Mutational analysis of a minibinder against an alphaproteobacterial LUD domain-containing protein

The starting design was a 70-residue minibinder modelled against a LUD domain-containing protein from Alphaproteobacteria. All structures and binding effects described here were predicted by computation, and none was measured in the laboratory.

Target sequence: MSDARAAIFAAIRAANGPEGDAAGIAAEAQALLEGIDARRPGFTGQSNLDRFIEKATSERVTATVAQVQSLSDVPGAVTAYLEAKSLPRRVAMQPRAVLAGLGWDGFKIHHSPEANEPVAVSIADLAVAETGSVVFRSAADAPVLMNFLPLHHLVVVETGKIRRHLEDVFAEFGADQATQPRNLSIVTGTSGTADIEAKNVRGAHGPRFMHLILVG

Starting binder sequence: MEFRYEEDGIKVEAEQIGDRWLLIVTKYVNGEPYTVTMLFKGDEEEARRRAASVVRAFKEKLLKPPLEPL

Structure prediction before any mutation:
Amino acid sequence: MSDARAAIFAAIRAANGPEGDAAGIAAEAQALLEGIDARRPGFTGQSNLDRFIEKATSERVTATVAQVQSLSDVPGAVTAYLEAKSLPRRVAMQPRAVLAGLGWDGFKIHHSPEANEPVAVSIADLAVAETGSVVFRSAADAPVLMNFLPLHHLVVVETGKIRRHLEDVFAEFGADQATQPRNLSIVTGTSGTADIEAKNVRGAHGPRFMHLILVG
Amino acid sequence: MEFRYEEDGIKVEAEQIGDRWLLIVTKYVNGEPYTVTMLFKGDEEEARRRAASVVRAFKEKLLKPPLEPL
């Protein structure tokens, strides 16, 4: 057994938290490989929505998905998620008018997420089908850290905002120099570790769980 | 693992954190930073490929009347 192998297992245990042992790690790897074989969707002619769902729920990305017909259904979808996870109706929320105007009766809402914030709710500016990614521009009503601090990140994705390729996103945000955001954040799925120490943007690690609420 | 480079005034900073890469690509325009930040699972080859894609996006906009940035 080389020292390199031992170092690799130690790093994996640290990334997986207190349950990481050699037998547990091996079983987890086997389950991931079996899950990959079970997901063999067609690629040619696939809609942006179907491709996005396939990639976002893949073993590599591991987001979960709910679909609703309209923005007015979003608070119900958030409620269903929180109940399934036994989490209270207290959320950090992106301070966007489109979210604030929905029916959040019974929720305690704040706009100042902290490291390991239990639940945050955001709406993506765009999404990328080929990678299963959600895209956020920086703005006063869309703080960058919202994308990286929460443990459960519930992201509203309007299905008409799903682009095929990452380059389509660049072209869309680059179309008007006067409105170029100072930061464009592209987040793909959940983190394999929850313990990235707080640093500027570089210290943020992304959510432990990502739940995508697809609208439309 | 990590890598850094600068190409045509565009700074690339990438660092592996656990099983993920944090990629930060910055273009300075009149001293102001414009940044694309990515976080994803993958290896160094994918991180370098994604970095090159962002660099290319910035460079193509520099060669044309401003229709971007990113």

The binder's fourth strand paired with a target strand, with Thr35, Thr37 and Leu39 making backbone hydrogen bonds along target residues Arg182 to Thr188. Binder Val36 and Met38 lay against target Leu184, Leu166 and Ile186. On the binder's helix, Val54 and Ala57 covered target Phe170, while Ser53 and Arg56 engaged target Glu167. Salt bridges also joined binder Glu32 and Glu46 to target Arg182 and Arg60, respectively. Each design was built from, and compared with, the best one so far, termed the working design.

1. The Leu63Tyr variant was expected to bind the target more tightly than the starting design. Leu63, in the loop after the binder's helix, had made no persistent contact. Tyrosine lay against target Gln180 and Pro181, hydrogen bonding to the former through its own backbone and to the backbone of the latter. The binder also repositioned, bringing its Lys61 against target Phe170. A flat aromatic ring suits a proline surface and probably helped anchor the loop. This became the working design.

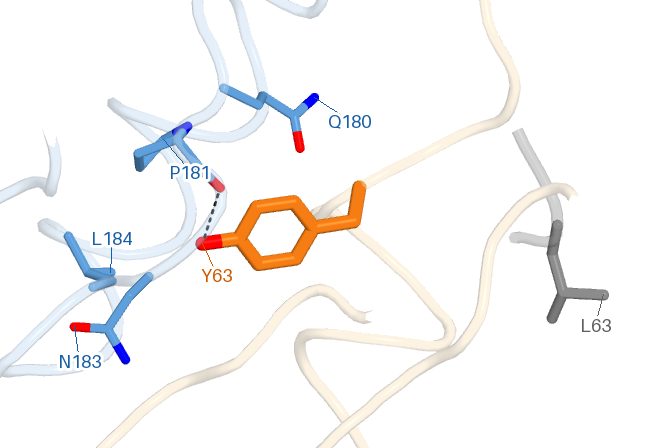
Leu63Tyr near target Gln180, Pro181, Asn183 and Leu184, with the old binder overlaid on the new pose (old side chain gray, new side chain orange, target residues blue). These views use one predicted model apiece and draw its polar contacts as dashes; the text follows the consensus of the predictions, so the two can differ.

2. Under Pro33Ala, predicted binding was preserved. Both residues, near the start of the binder's fourth strand, only grazed target Arg182, so the proline ring appeared to contribute little. Hydrogen bonds from binder Arg20 to target Thr188 and from binder Lys41 to target Arg60 disappeared without evident cost. The mutation was not kept.

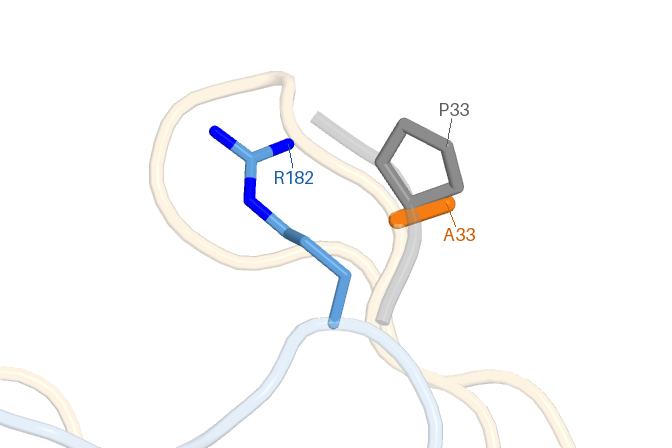
Pro33Ala beside target Arg182.

3. For Tyr63Leu/Pro65Leu, the computed direction of binding was downward. The binder shifted, and the restored Leu63 faced target Phe170 and Phe173, giving up the tyrosine's contacts with Gln180 and Pro181. Leu65 gained a backbone hydrogen bond to target Gln177, which proline had only brushed, but binder Lys61 left target Phe170 and Ala171. In light of design 1, loss of the aromatic ring was the likelier cause, although the mutations were not separated. Neither was retained.

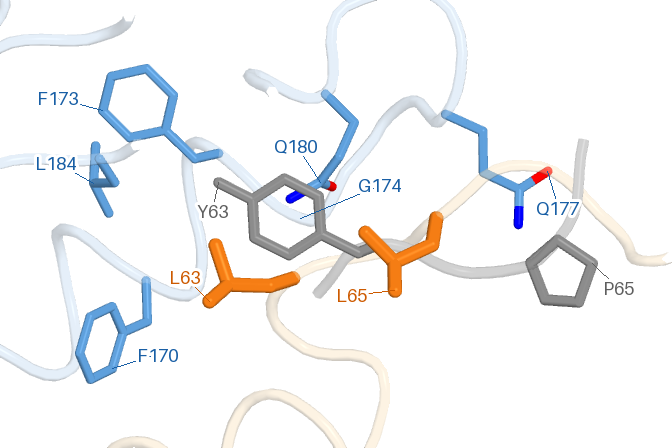
Tyr63Leu/Pro65Leu with target Phe170, Phe173, Gly174, Gln177, Gln180 and Leu184, the old binder overlaid on the new pose.

4. The prediction for Arg56Glu was that binding was likely unchanged. This helix residue had formed a salt bridge with target Glu167 in the starting design, but in the working design it had no lasting target contact, and neither did glutamate. That disengagement may explain why a charge reversal was tolerated. Arg56 stayed.

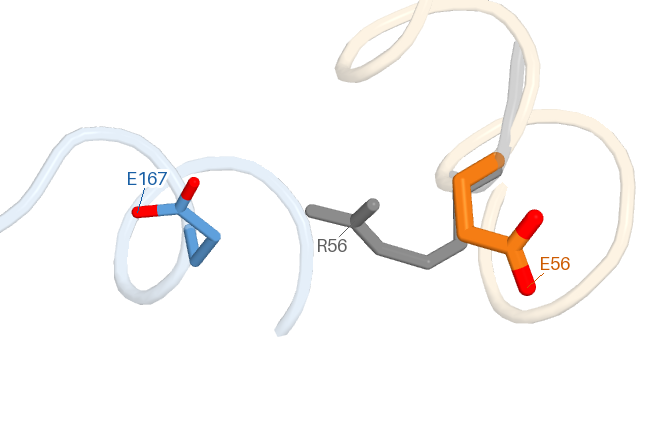
Arg56Glu near target Glu167.

5. Lys61Gly appeared to leave predicted affinity lower. Lys61, at the end of the binder's helix, had rested against target Phe170 and Ala171, whereas glycine made only glancing contact with Gly174. The binder moved, its Val36 reaching target Phe170 and its Lys41 losing a backbone hydrogen bond to target Arg60. Glycine removes the side chain's nonpolar stem and tends to loosen helices, and either effect could have contributed. The mutation was discarded.

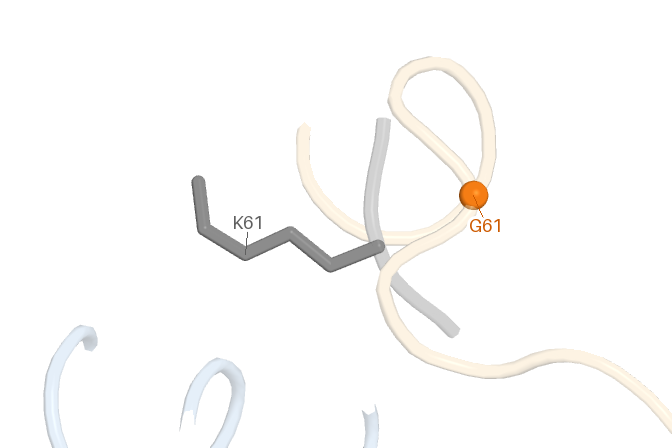
Lys61Gly with the old binder overlaid on the new pose and no target residue close enough to be drawn.

6. Computationally, the binder carrying Tyr63Phe/Pro65Tyr bound comparably to the working design. Phe63 kept the packing and backbone hydrogen bond with target Gln180 but lost the contacts with Pro181. Tyr65 skimmed target Gly174, Ala175, Gln177 and Gln180, and binder Val36 gained contact with target Phe170. The result suggested that the ring at position 63 mattered more than its hydroxyl, although the second mutation could have masked a loss. The working design stood.

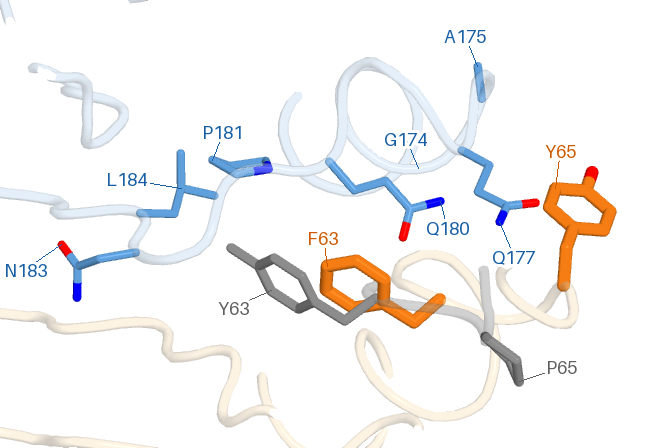
Tyr63Phe/Pro65Tyr with target Gly174, Ala175, Gln177, Gln180, Pro181, Asn183 and Leu184.

7. The Arg20Gln variant was predicted to bind more tightly than the working design. Arg20, on the binder's third strand, had hydrogen bonded to the backbone of target Thr188, Gly189 and Thr190. Glutamine kept the bond to Thr190 and the packing against Ser191. As the binder resettled, its Leu39 reached target Gly206 and its Lys41 lost the bond to target Arg60. The contacts did not readily explain the gain, though a shorter, neutral side chain may have fitted this target loop more easily. The mutation was carried forward.

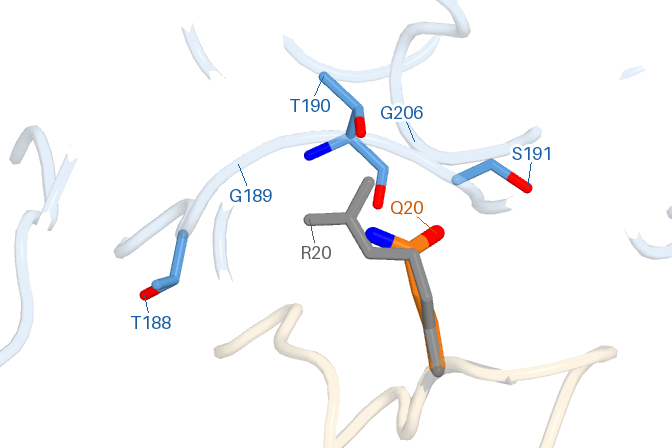
Arg20Gln with target Thr188, Gly189, Thr190, Ser191 and Gly206, the old binder overlaid on the new pose.

8. Modelled binding was maintained under Pro65His. Although the binder's placement changed, histidine only brushed target Gln177, as proline had. This loop position seemed too peripheral for the new ring to find a partner, and proline was retained.

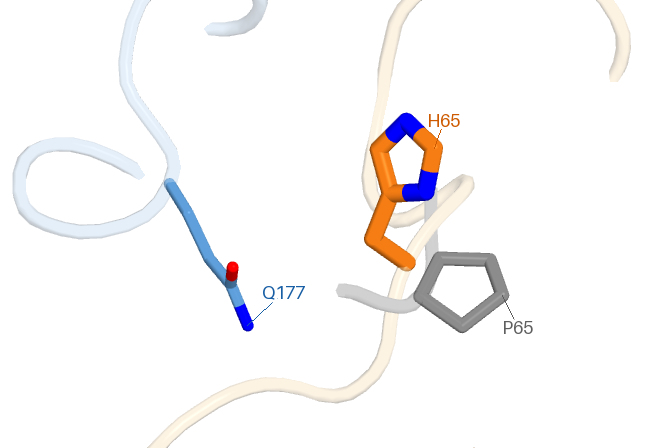
Pro65His beside target Gln177.

9. With Thr35Ser/Ser53Leu, predicted binding moved upward. Ser35 preserved the strand pairing with target Arg182 and Leu184 and the hydrogen bond to Asn183, losing only an additional bond to the Arg182 backbone. On the binder's helix, position 53 traded a hydrogen bond to target Glu167 for nonpolar contact with Leu33 and Ile36 of a target helix. The binder shifted so that its Ala52 and Arg49 also met this patch, although Arg49 came near the like-charged target Arg39. Covering these aliphatic residues was a plausible source of the gain, but neither mutation was tested alone. Both entered the working design.

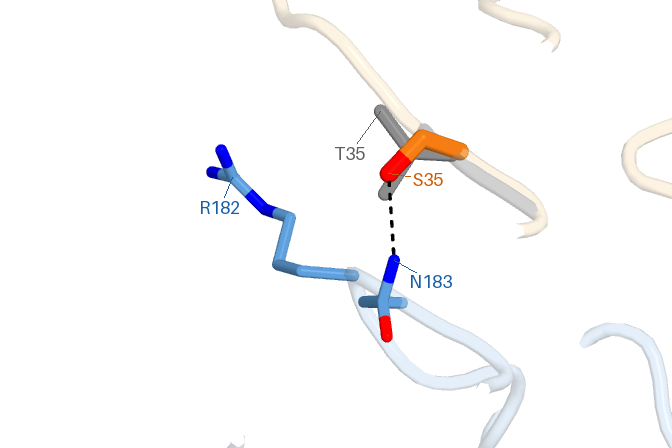
Thr35Ser with target Arg182 and Asn183, the old binder overlaid on the new pose.

10. In short, Met38Phe was predicted to weaken binding. Both residues, on the binder's pairing strand, contacted target Leu166 and Ile186. New interactions appeared elsewhere, including salt bridges from binder Glu15 and Glu45 to target Arg202 and Arg39, so the contacts alone did not account for the decline. A rigid ring may have fitted this site less well than flexible methionine, which was kept.

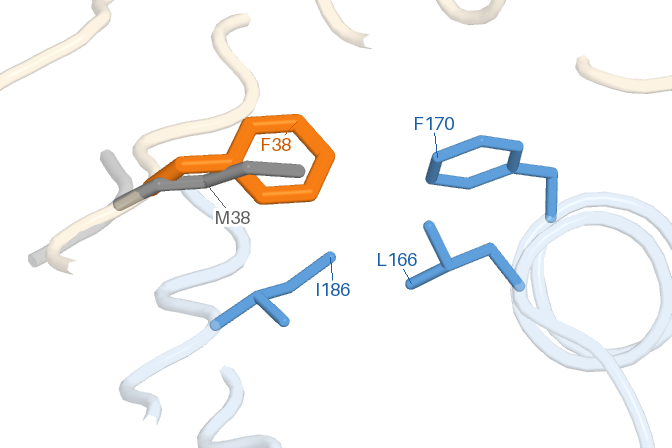
Met38Phe with target Leu166, Phe170 and Ile186.

11. Lys61Glu seemed to leave computed affinity where it was. Glutamate still rested on target Ala171, although the backbone hydrogen bonds from binder residues 61 and 64 to target Gln177 were lost. Together with design 5, this suggested that position 61 needed a side chain with some nonpolar length more than a particular charge. The mutation was not adopted.

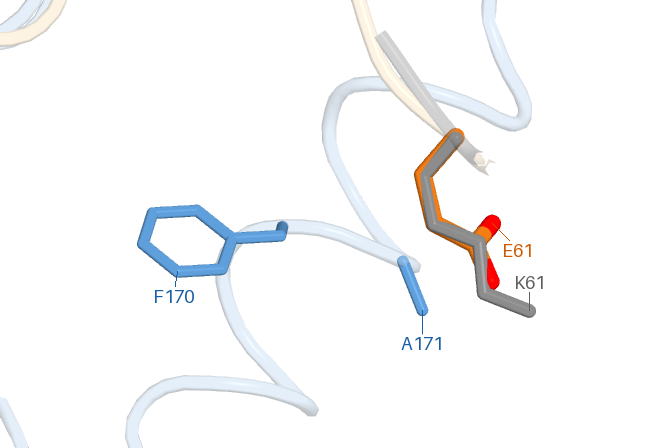
Lys61Glu with target Phe170 and Ala171.

12. In the models, the binder carrying Pro33Ile/Arg56Asp compared unfavorably with the working design. Ile33, like proline, scarcely reached target Arg182. Arg56, unengaged at the time of design 4, now formed salt bridges with target Asp37 and Glu167. Aspartate kept the contact with target Leu33 but lost both bridges and placed a negative charge near the two acids. This probably outweighed a new contact between binder Lys61 and target Phe170, although a cost from Ile33 could not be excluded. Both mutations were dropped.

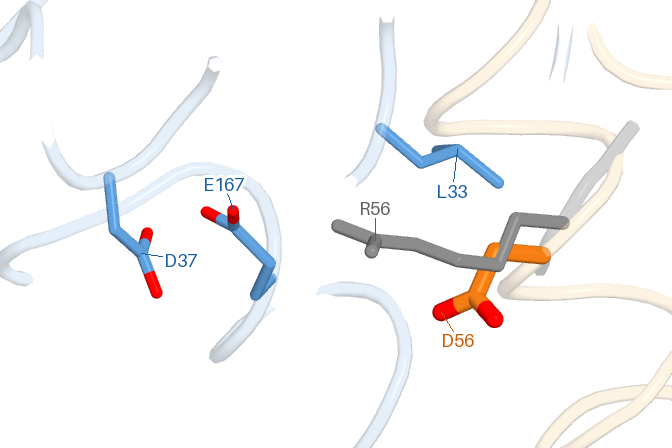
Arg56Asp with target Leu33, Asp37 and Glu167.

13. The Glu44Ala/Glu45Met variant was expected to bind about as tightly as the working design. Neither glutamate, early in the binder's helix, had held a stable target contact. Ala44 made none either, Met45 merely grazed target Leu32, and binder Asp19 stopped packing against target Ser191. Both positions apparently lay outside the main interface, and the glutamates remained.

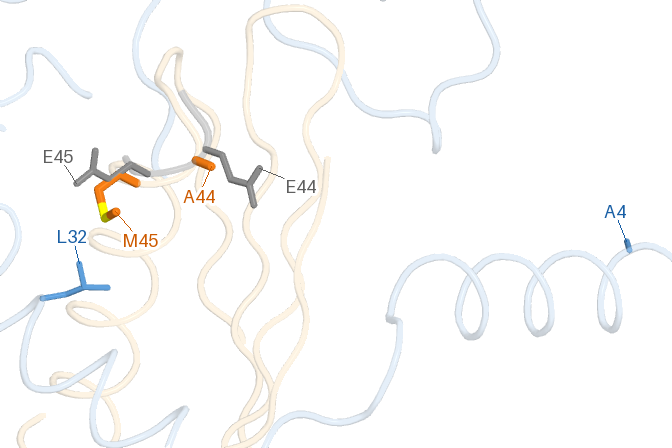
Glu44Ala/Glu45Met with target Ala4 and Leu32.

14. Under Glu7Ile/Glu45Gly, predicted binding was essentially unaltered. Ile7, on the binder's first strand, reached target Ile25 and Ala26, where glutamate had made no regular contact. Position 45 stayed unengaged, and binder Gln20 lost its hydrogen bond to the target Thr190 backbone. The added nonpolar contact was either of little value or offset by the other changes. Neither mutation was kept.

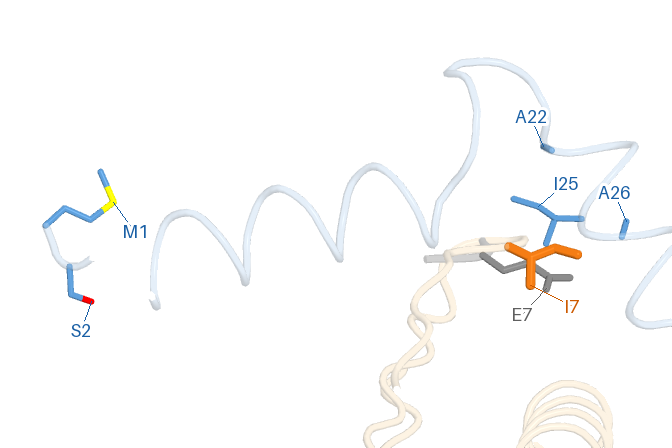
Glu7Ile with target Met1, Ser2, Ala22, Ile25 and Ala26.

15. For Lys64Phe, the predicted effect on binding was negative. This binder loop residue exchanged a backbone hydrogen bond to target Gln177 for packing against Gln180, and binder Glu6 came close to the like-charged target Glu19. Design 11 had lost the same hydrogen bond without penalty, so the bulky ring or the charge repulsion may have mattered more. Lys64 was retained.

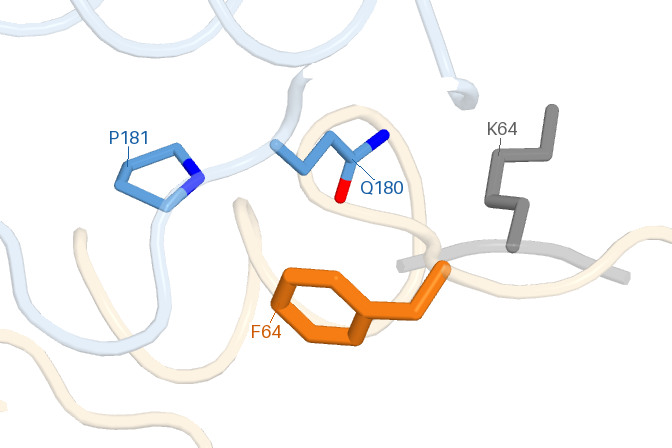
Lys64Phe with target Gln180 and Pro181, the old binder overlaid on the new pose.

The best design overall was design 9, carrying Arg20Gln/Thr35Ser/Ser53Leu/Leu63Tyr. Its predicted binding was far better than that of the starting design, and its interface was modelled with confidence.

Final binder sequence: MEFRYEEDGIKVEAEQIGDQWLLIVTKYVNGEPYSVTMLFKGDEEEARRRAALVVRAFKEKLYKPPLEPL

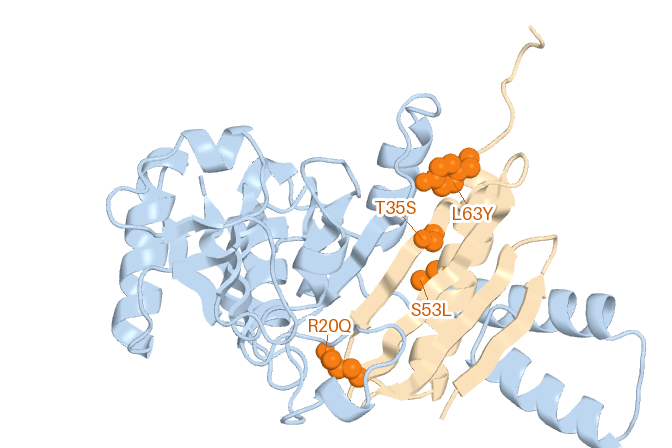
The whole final complex, with the target in pale blue, the binder in pale orange and the side chains that differ from the start as orange spheres.

The predictions favored a binder that paired residues 35, 37 and 39 with target Arg182 to Thr188 and flanked this strand with nonpolar contacts. These included methionine at position 38 against target Leu166 and Ile186, and Val54, Ala57 and Leu62 over target Phe170. Leucine at 53, introduced with serine at 35, suited target Leu33 and Ile36. The models also favored an aromatic ring at 63 beside target Gln180 and Pro181, glutamine over arginine at 20 against the target's Thr190 loop, and a long side chain of either charge at 61. Arginine at 56 appeared useful once it could reach target Asp37 and Glu167.

The predictions argued against phenylalanine at binder positions 38 or 64, glycine at 61 and, less certainly, aspartate at 56 in the final arrangement. The mutations tried at positions 7, 33, 44, 45 and 65 offered no predicted gain.